# Shaping a minibinder for Immunity protein 51

The target is Immunity protein 51 from Actinokineospora iranica, or possibly one domain of it. Its binding site spans helices, strands and loops, mixing tyrosines and aliphatic side chains with charged ones.

Target sequence: MILNWPVLVFDFDLVPYVVHDQRYLVGIAESPETVDELVAVFDSEGNRFRVEFTGEIPGLIPEGGDAEELRGMVRQAVTRYPKEFTKVLQAAEIDTLPISDLVRLVCARIKV

The starting binder has 71 residues and meets the site with two helices and their connecting loop: MDEETRRRAVRHLRVLIFFLAMGEVDRSSPPFIKASELLRDAGLDELLEAADTGDPDRARAALEEFERANS

Backbone model:
């Protein structure tokens, strides 16, 4: 499976991060101690990954799962940060875009 | 205030500093809001004040001083 950047990462509070390459992954993963807080990763084609450390270097490992879970995560993030999200994302977009298009849309429209 | 709460706030500040340095975040971004929330809840007012400048060098310097004082 080929990783397609950027990737969209959620922490367990559903804070989204746009990760454009390995530098960003290093920046958000921080350390092996905190990697468990990064609960979902979707690449630009909608494929699922998990963050895993090899020594001190974070990487993205292919993971199975339902890509449609992205819609629920985005909806919950909008609920948590409504002022920030409602001006850049519409419910129809979240509900109807193909998953890969939704990943790319979120990555293009949030400032993170 | 317990140690876990402070540690989590500091972790989110480090992530925020990274995104500030990359020019990828502003005050409306969820990572900025989350870090500010955690710093406020942890009572880390000097770190919060430094983060609110939006200047990653200022925030990094404040974090280094905080860690030195609490090591």
């Amino acid at each position: 499976m080929i990783l397609n950047w950027p990737v969209l990462v959620f922490d367990f509070d559903l804070v989204p991060y746009v990760v454009h390459d390995q530098r960003y992954l290093v920046g958000i993963a921080e350390s092996p101690e905190t990697v468990d807080e990064l609960v979902a990763v979707f690449d630009s084609e909608g494929n699922r990954f998990r963050v895993e450390f090899t020594g001190e270097i974070p990487g993205l490992i292919p993971e199975g799962g339902d890509a449609e879970e992205l819609r629920g995560m985005v909806r919950q993030a909008v609920t948590r940060y409504p002022k920030e999200f409602t001006k850049v994302l519409q419910a129809a977009e979240i509900d109807t875009l193909p998953i890969s298009d939704l990943v790319r849309l979120v990555c293009a429209r949030i400032k993170v | 205030m317990d140690e876990e709460t402070r540690r989590r706030a500091v972790r989110h500040l480090r992530v925020l500093i990274f995104f500030l340095a990359m020019g990828e975040v502003d005050r409306s971004s969820p990572p900025f809001i989350k870090a500010s929330e955690l710093l406020r809840d942890a009572g880390l007012d000097e770190l919060l004040e430094a983060a609110d400048t939006g200047d990653p060098d200022r925030a990094r310097a404040a974090l280094e001083e905080f860690e030195r004082a609490n090591s």

Every structure here, and every gain, loss or tie, is a computational estimate and not a measurement. Mutations are always in the binder, and target residues are marked as such. Each design is built on and compared with the current lead, initially the starting binder.

## Design 1

How do His12 to Asp, Phe18 to Asp and Ile33 to Leu change affinity for the target?

Prediction: They probably lower it sharply, and no reliable pose emerges. Phe18, on the first helix, normally rests against target Tyr24 and Gly27, a surface that a small, charged aspartate would cover poorly. The other two mutations may also contribute.

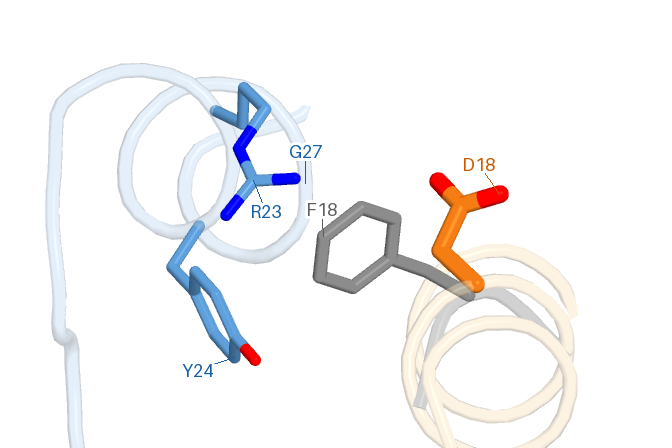
Phe18 to Asp, overlaid on the earlier pose near target Arg23, Tyr24 and Gly27, with the old side chain gray, the new one orange and the target's residues blue. Only one of the repeated predictions is pictured each time, with dashes for its possible hydrogen bonds; some don't hold up in repeat predictions, and the text doesn't count them.

## Design 2

What effect do Arg11 to Val and Lys34 to Glu have on affinity?

Prediction: Affinity falls steeply, with no dependable binding geometry. In the current lead, Arg11 forms a salt bridge with target Glu37, and Lys34, on the second helix, forms one with target Asp13. Both positive charges disappear, and Glu34 could repel that aspartate.

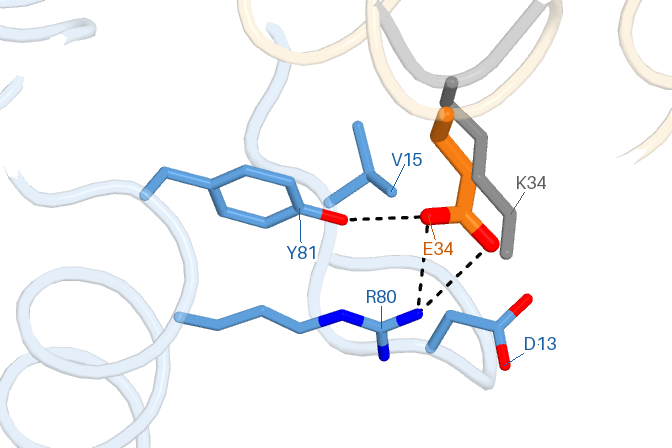
Lys34 to Glu, with target Asp13, Val15, Arg80 and Tyr81.

## Design 3

Are Arg8 to Ile, Phe18 to Asn and Lys34 to Glu likely to hurt the interaction?

Prediction: Yes, badly, and the binder cannot be placed with confidence. Arg8 and Lys34 both pair with target Asp13, which here loses both partners. The aromatic ring at position 18 goes too, so the causes cannot be separated.

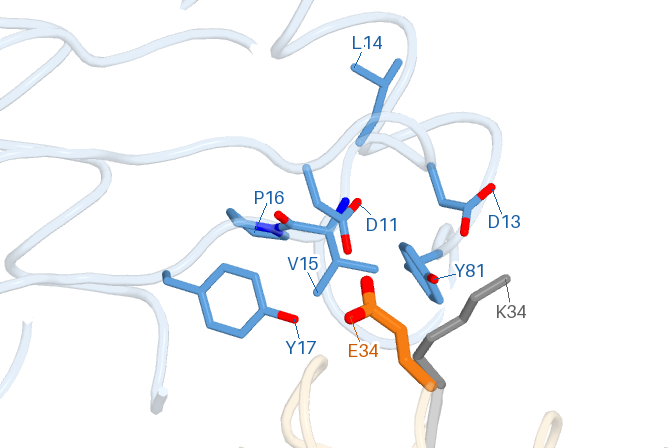
Lys34 to Glu, overlaid on the earlier pose near target Asp13, Val15 and Tyr81.

## Design 4

How do Asp26 to Glu and Pro31 to Val alter affinity?

Prediction: They probably reduce it. Pro31, early in the second helix, nestles against target Val15, Tyr17 and Val112, whereas valine only grazes Val112. Glu26 gives up the loop's contact with target Lys111. The binder shifts, and Glu24 and Ser29 lose their hydrogen bonds to the backbone of the target's C-terminal tail.

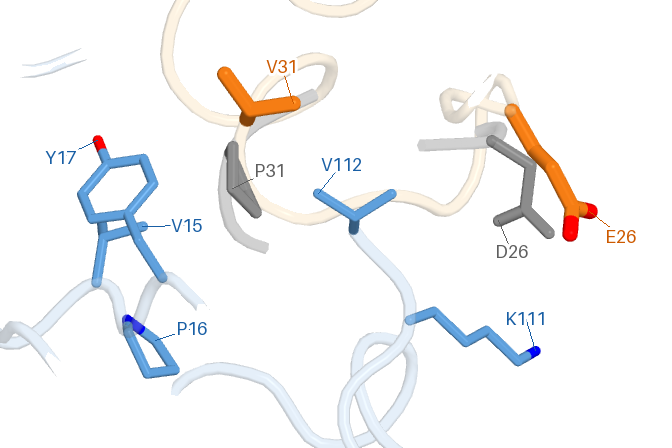
Pro31 to Val and Asp26 to Glu, with target Val15, Tyr17, Lys111 and Val112.

## Design 5

How should we judge the effect of Arg8 to His and Phe18 to Leu?

Prediction: Affinity decreases. His8 keeps neither arginine's salt bridge with target Asp13 nor its contact with target Phe12. Leu18 still meets target Gly27 but misses Tyr24, suggesting that hydrophobicity alone does not replace the ring. The loop's two hydrogen bonds to the target's tail also disappear.

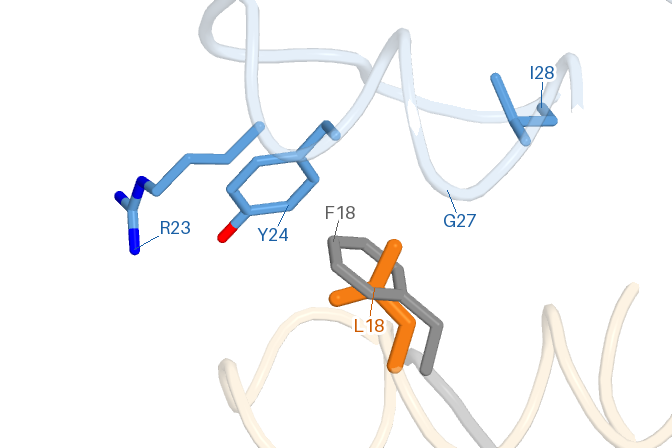
Phe18 to Leu, with target Arg23, Tyr24, Gly27 and Ile28.

## Design 6

Could you say whether Phe18 to Glu and Ile33 to Leu are likely to hurt binding?

Prediction: Yes, they likely do. Glu18 touches target Gly27 without reaching Tyr24, and Leu33 keeps target Glu84 but loses Tyr81. Phe19 also parts from target Tyr17. Reduced packing against three tyrosines is a plausible cause.

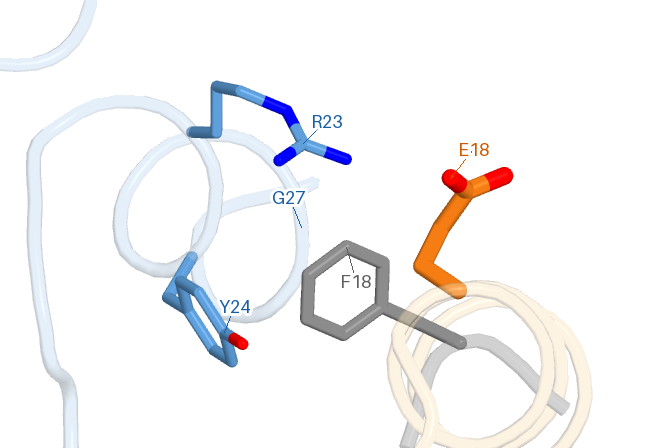
Phe18 to Glu, with target Arg23, Tyr24 and Gly27.

## Design 7

How do Arg8 to Ser and Pro31 to Ile change affinity?

Prediction: They probably lower it. Ser8 hydrogen-bonds to target Asp13 but cannot supply a salt bridge, and Ile31 makes no lasting target contact. As with Val31, the loop's hydrogen bonds to the target's tail are lost. Beta-branched side chains may fit poorly at this point in the helix.

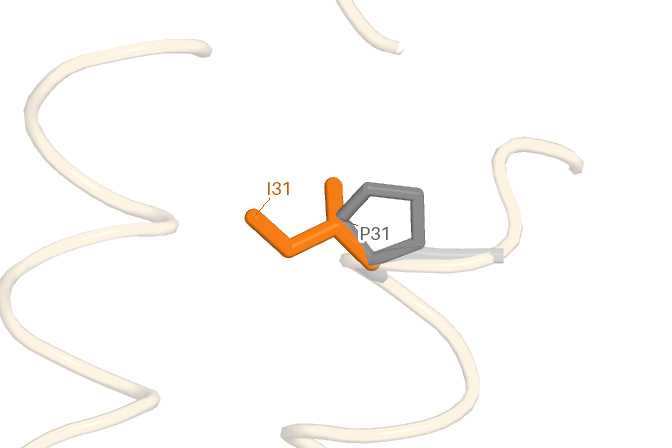
Pro31 to Ile, with the earlier binder overlaid on the new pose and no target residue near enough to draw.

## Design 8

What is the effect of Phe19 to Tyr and Glu24 to Asp on affinity?

Prediction: Affinity increases, and this design becomes the current lead. Tyr19 keeps the first helix against target Tyr17, Tyr24, Ile28 and Val112 while adding a hydrogen bond to the backbone of target Val18. In the loop, Asp24 preserves glutamate's contacts, and Ser28 gains a hydrogen bond to target Glu84. The new hydroxyl is an appealing explanation, though it is not tested alone.

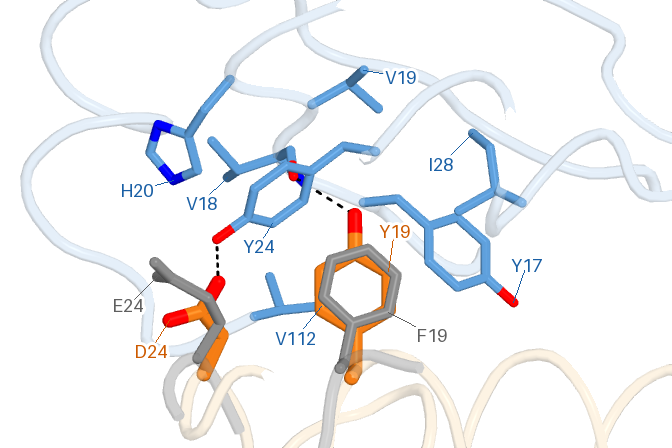
Phe19 to Tyr and Glu24 to Asp, with target Tyr17, Val18, Tyr24, Ile28 and Val112.

## Design 9

Would Met22 to Gln and Ser29 to Lys be likely to harm the interaction?

Prediction: Yes, severely, leaving no trustworthy pose. In the current lead, Met22 leans on target Tyr24 and the loop's Ser29 hydrogen-bonds to the backbone of target Lys111. A long lysine may not fit where serine does, but either mutation could be responsible.

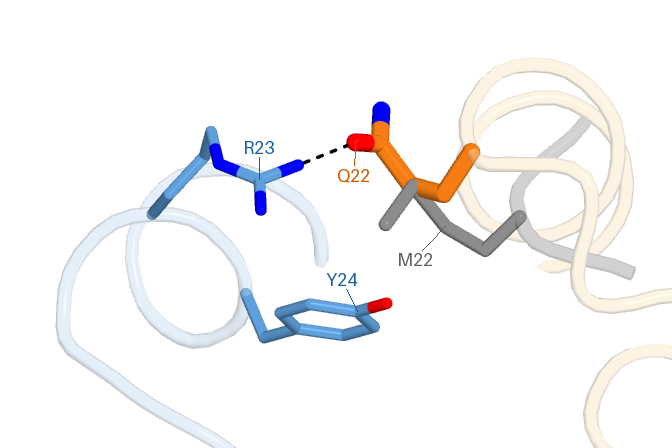
Met22 to Gln, with target Arg23 and Tyr24.

## Design 10

How do Val15 to Ile and Ser29 to Lys affect affinity?

Prediction: They probably cut it sharply, again without a credible pose. Val15 sits against target Tyr17 and Ile28, where an extra carbon might cause crowding. Still, the repeat of Lys29 makes it the stronger suspect.

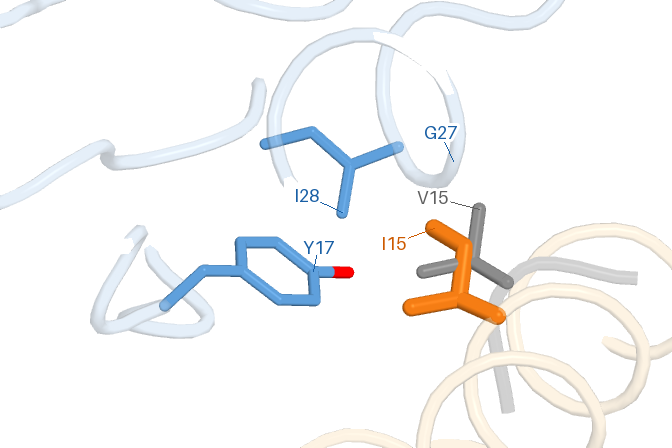
Val15 to Ile, with target Tyr17, Gly27 and Ile28.

## Design 11

How would you assess Arg27 to Pro, Ser29 to Lys and Ile33 to Lys?

Prediction: Affinity drops greatly. Lys33 trades contact with target Tyr81 for a salt bridge with target Glu84, but Lys29 loses serine's hydrogen bond and only brushes the target. Hydrogen bonds from Gly23 and Ser28 also vanish. Position 27 has no stable contact either way, and a disturbed loop may outweigh the new charge pair.

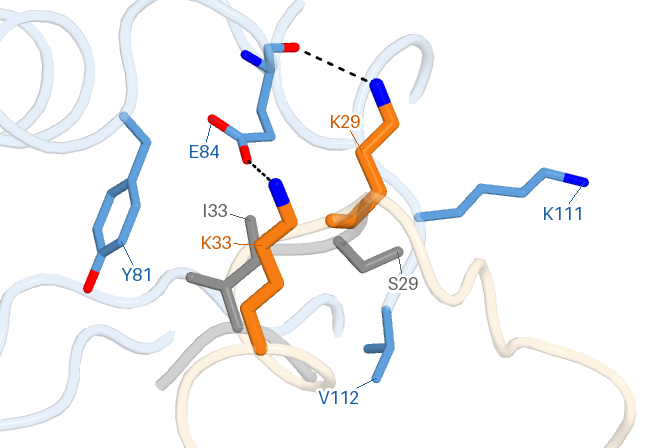
Ser29 to Lys and Ile33 to Lys, with target Tyr81, Glu84, Lys111 and Val112.

## Design 12

Are Asp26 to Gly, Pro31 to Met and Ile33 to Lys likely to hurt the interaction?

Prediction: No, they should help, and all three pass into the current lead. Lys33 lies along target Glu84 and forms a salt bridge with it, while Gly26 removes a negative charge close to that same glutamate. Met31, which is unbranched, keeps only target Tyr17 from proline's contacts. Better charge matching plausibly offsets this and some lost contacts with target Val112, though no mutation is isolated.

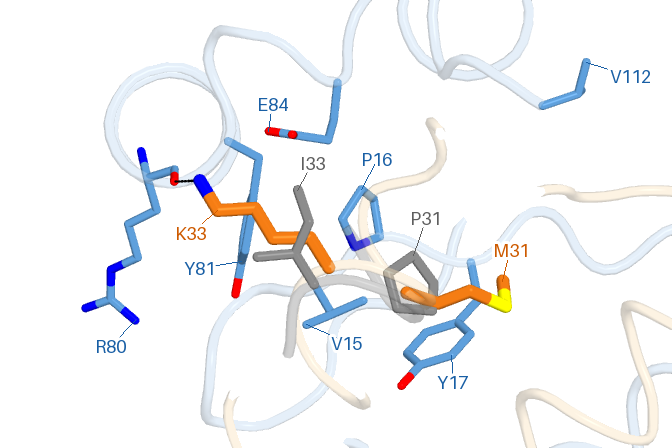
Pro31 to Met and Ile33 to Lys, with target Tyr17, Tyr81 and Glu84.

## Design 13

How do Arg11 to Glu, Val15 to Gln and Lys33 to Val change affinity?

Prediction: They probably lower it greatly. Glu11 replaces the salt bridge to target Glu37 with a negative charge beside both target Glu30 and Glu37. Val33 touches target Tyr81 and Glu84 but forfeits the other salt bridge. Gln15 gains a hydrogen bond to target Tyr17, which apparently cannot make up for the poorer electrostatics.

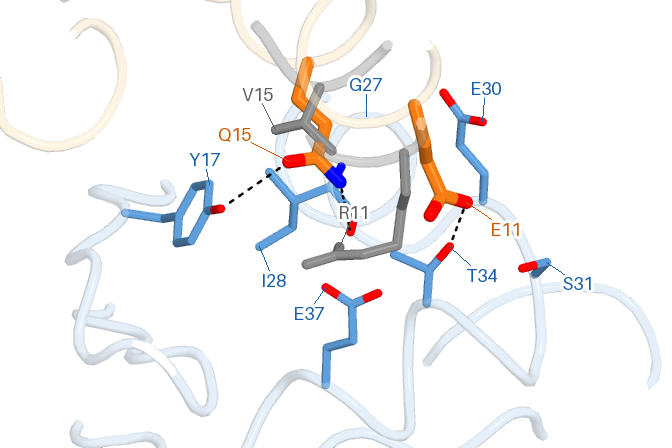
Arg11 to Glu and Val15 to Gln, with target Tyr17, Ile28, Glu30, Thr34 and Glu37.

## Design 14

What effect do Val25 to Gly and Asp41 to Glu have?

Prediction: Affinity rises, and both mutations join the current lead. Loop position 25 just skims target Val112 before and after, and position 41, on the second helix, makes no persistent contact. Asp24 and Ser29 now settle against target Val112, and Asp24 leaves target Tyr24. Glycine may let the loop adjust, but the contacts do not clearly explain the gain.

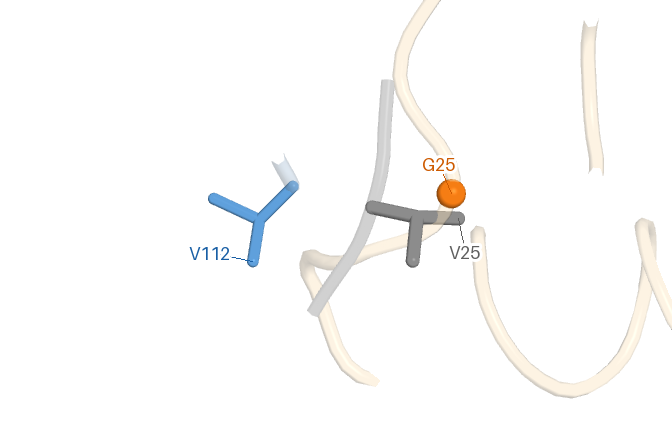
Val25 to Gly, with target Val112.

## Design 15

Could you tell me whether Leu13 to Ile and Ser29 to Lys are likely to weaken binding?

Prediction: Yes, very much. Position 13 makes no regular target contact with either side chain. Lys29 loses serine's contact with target Val112, the binder moves, and Asp24 and Ser28 come away from the target's tail. This again suggests that the loop accommodates lysine poorly.

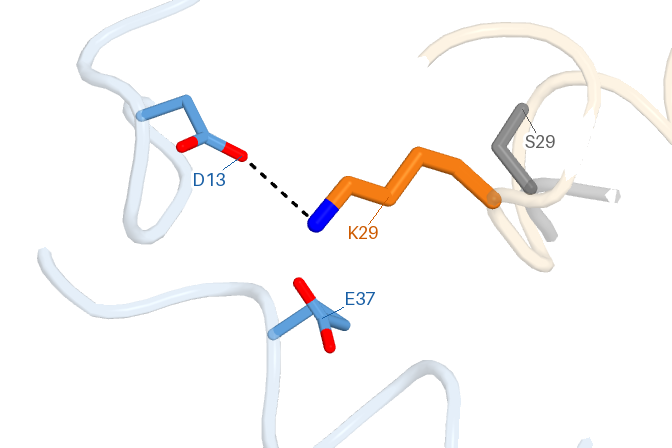
Ser29 to Lys, with the earlier binder overlaid on the new pose and target Asp13 and Glu37 drawn.

## Design 16

How do Met22 to Gln and Arg27 to Pro change affinity?

Prediction: They probably leave it about the same, so the current lead stays. Gln22 maintains contact with target Tyr24 and adds a hydrogen bond to target Arg23, while position 27 remains uninvolved. Their tolerance here points toward Lys29 as the trouble in designs 9 and 11.

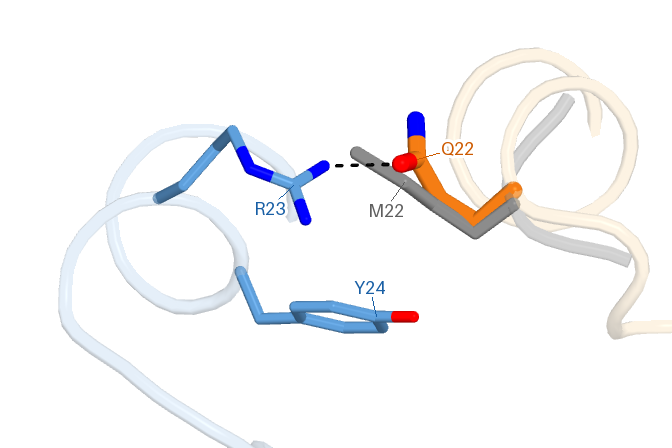
Met22 to Gln, with target Arg23 and Tyr24.

## Design 17

How would you evaluate Ser29 to Thr and Pro30 to Ala?

Prediction: Affinity decreases. Thr29 still meets target Val112, although Ser28 loses target Lys111. Pro30, at the start of the second helix, fits among target Pro16, Tyr81, Glu84 and Ile110, while alanine reaches only Tyr81 and Glu84. That lost nonpolar contact is a likely contributor.

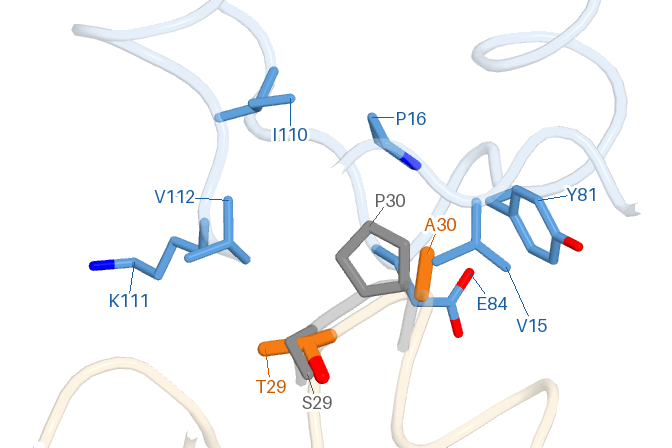
Pro30 to Ala and Ser29 to Thr, with target Pro16, Tyr81, Glu84, Ile110 and Val112.

## Design 18

Are Arg27 to Pro and Ser29 to Lys likely to hurt the interaction?

Prediction: Yes, severely. Lys29 now reaches target Glu84, Lys111 and Val112, but Asp24 and Ser28 lose the target's tail and Tyr19 loses target Tyr17. Since design 16 tolerates Pro27 on the same lead, lysine is the probable cause, perhaps by displacing neighboring contacts.

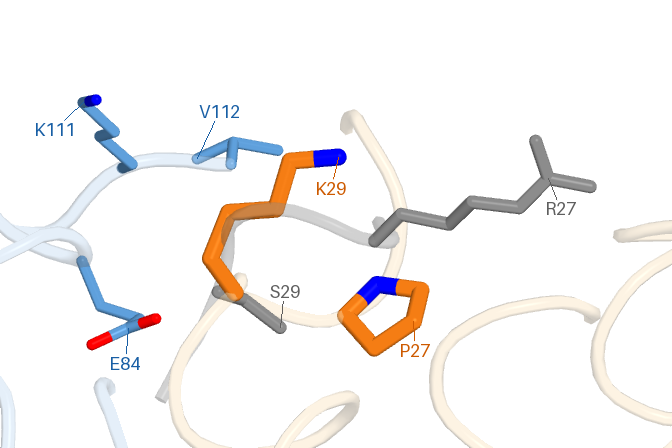
Ser29 to Lys and Arg27 to Pro, with target Glu84, Lys111 and Val112.

## Design 19

How do Asp24 to Leu and Pro30 to Arg alter affinity?

Prediction: They probably lower it drastically, and no convincing pose is found. Asp24 normally touches target Val112, and Pro30 occupies a largely nonpolar niche that may not admit a long, charged arginine. Either mutation could be to blame.

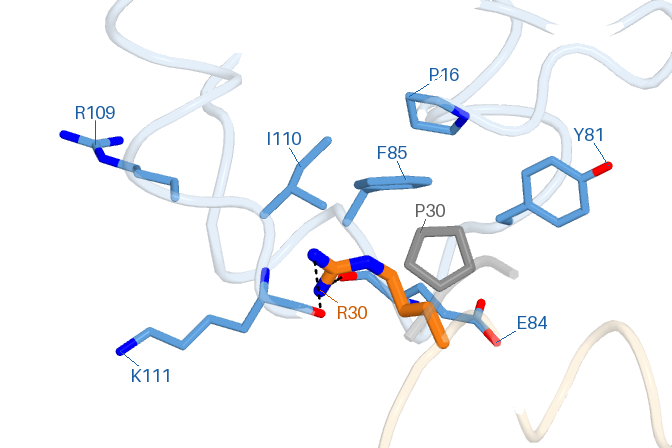
Pro30 to Arg, with target Pro16, Tyr81, Glu84 and Ile110.

## What this target wants

The best design overall is design 14, which carries Tyr19, Asp24, Gly25, Gly26, Met31, Lys33 and Glu41. It has a confidently modelled interface and is predicted to bind far better than the starting binder.

Final sequence: MDEETRRRAVRHLRVLIFYLAMGDGGRSSPMFKKASELLREAGLDELLEAADTGDPDRARAALEEFERANS

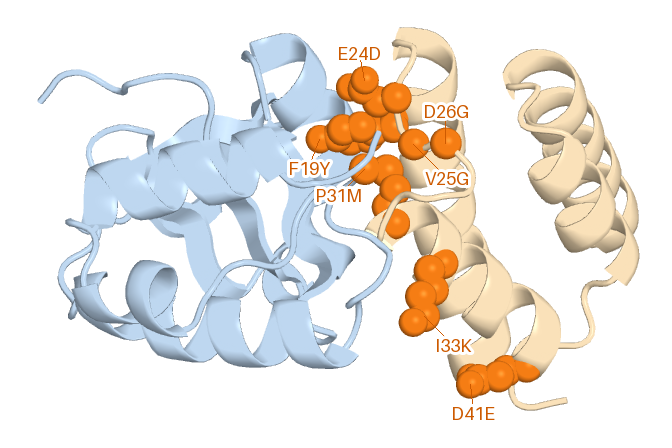
The final complex, with the target pale blue, the binder pale orange and side chains that differ from the start as orange spheres.

The predictions favor positive side chains facing the target's acids: Arg8 and Lys34 at target Asp13, Arg11 and Arg14 at target Glu30, Arg11 also at target Glu37, and Lys33 at target Glu84. They favor aromatic rings at binder positions 18 and 19, covering target Tyr24 and Tyr17, with the Tyr19 hydroxyl reaching the target backbone. Val15 and Met31 add nonpolar contact with target Tyr17, and Pro30 fills the niche by target Pro16 and Tyr81. Small loop residues, including Ser29, appear to suit the target's tail, while positions 22 and 27 allow some variation.

The predictions argue against acids at binder positions 11 and 34, replacing Phe18 or Pro30, beta-branched residues at 31 and, most consistently, lysine at 29. Because mutations are always tested in combination, each single-position preference remains an inference.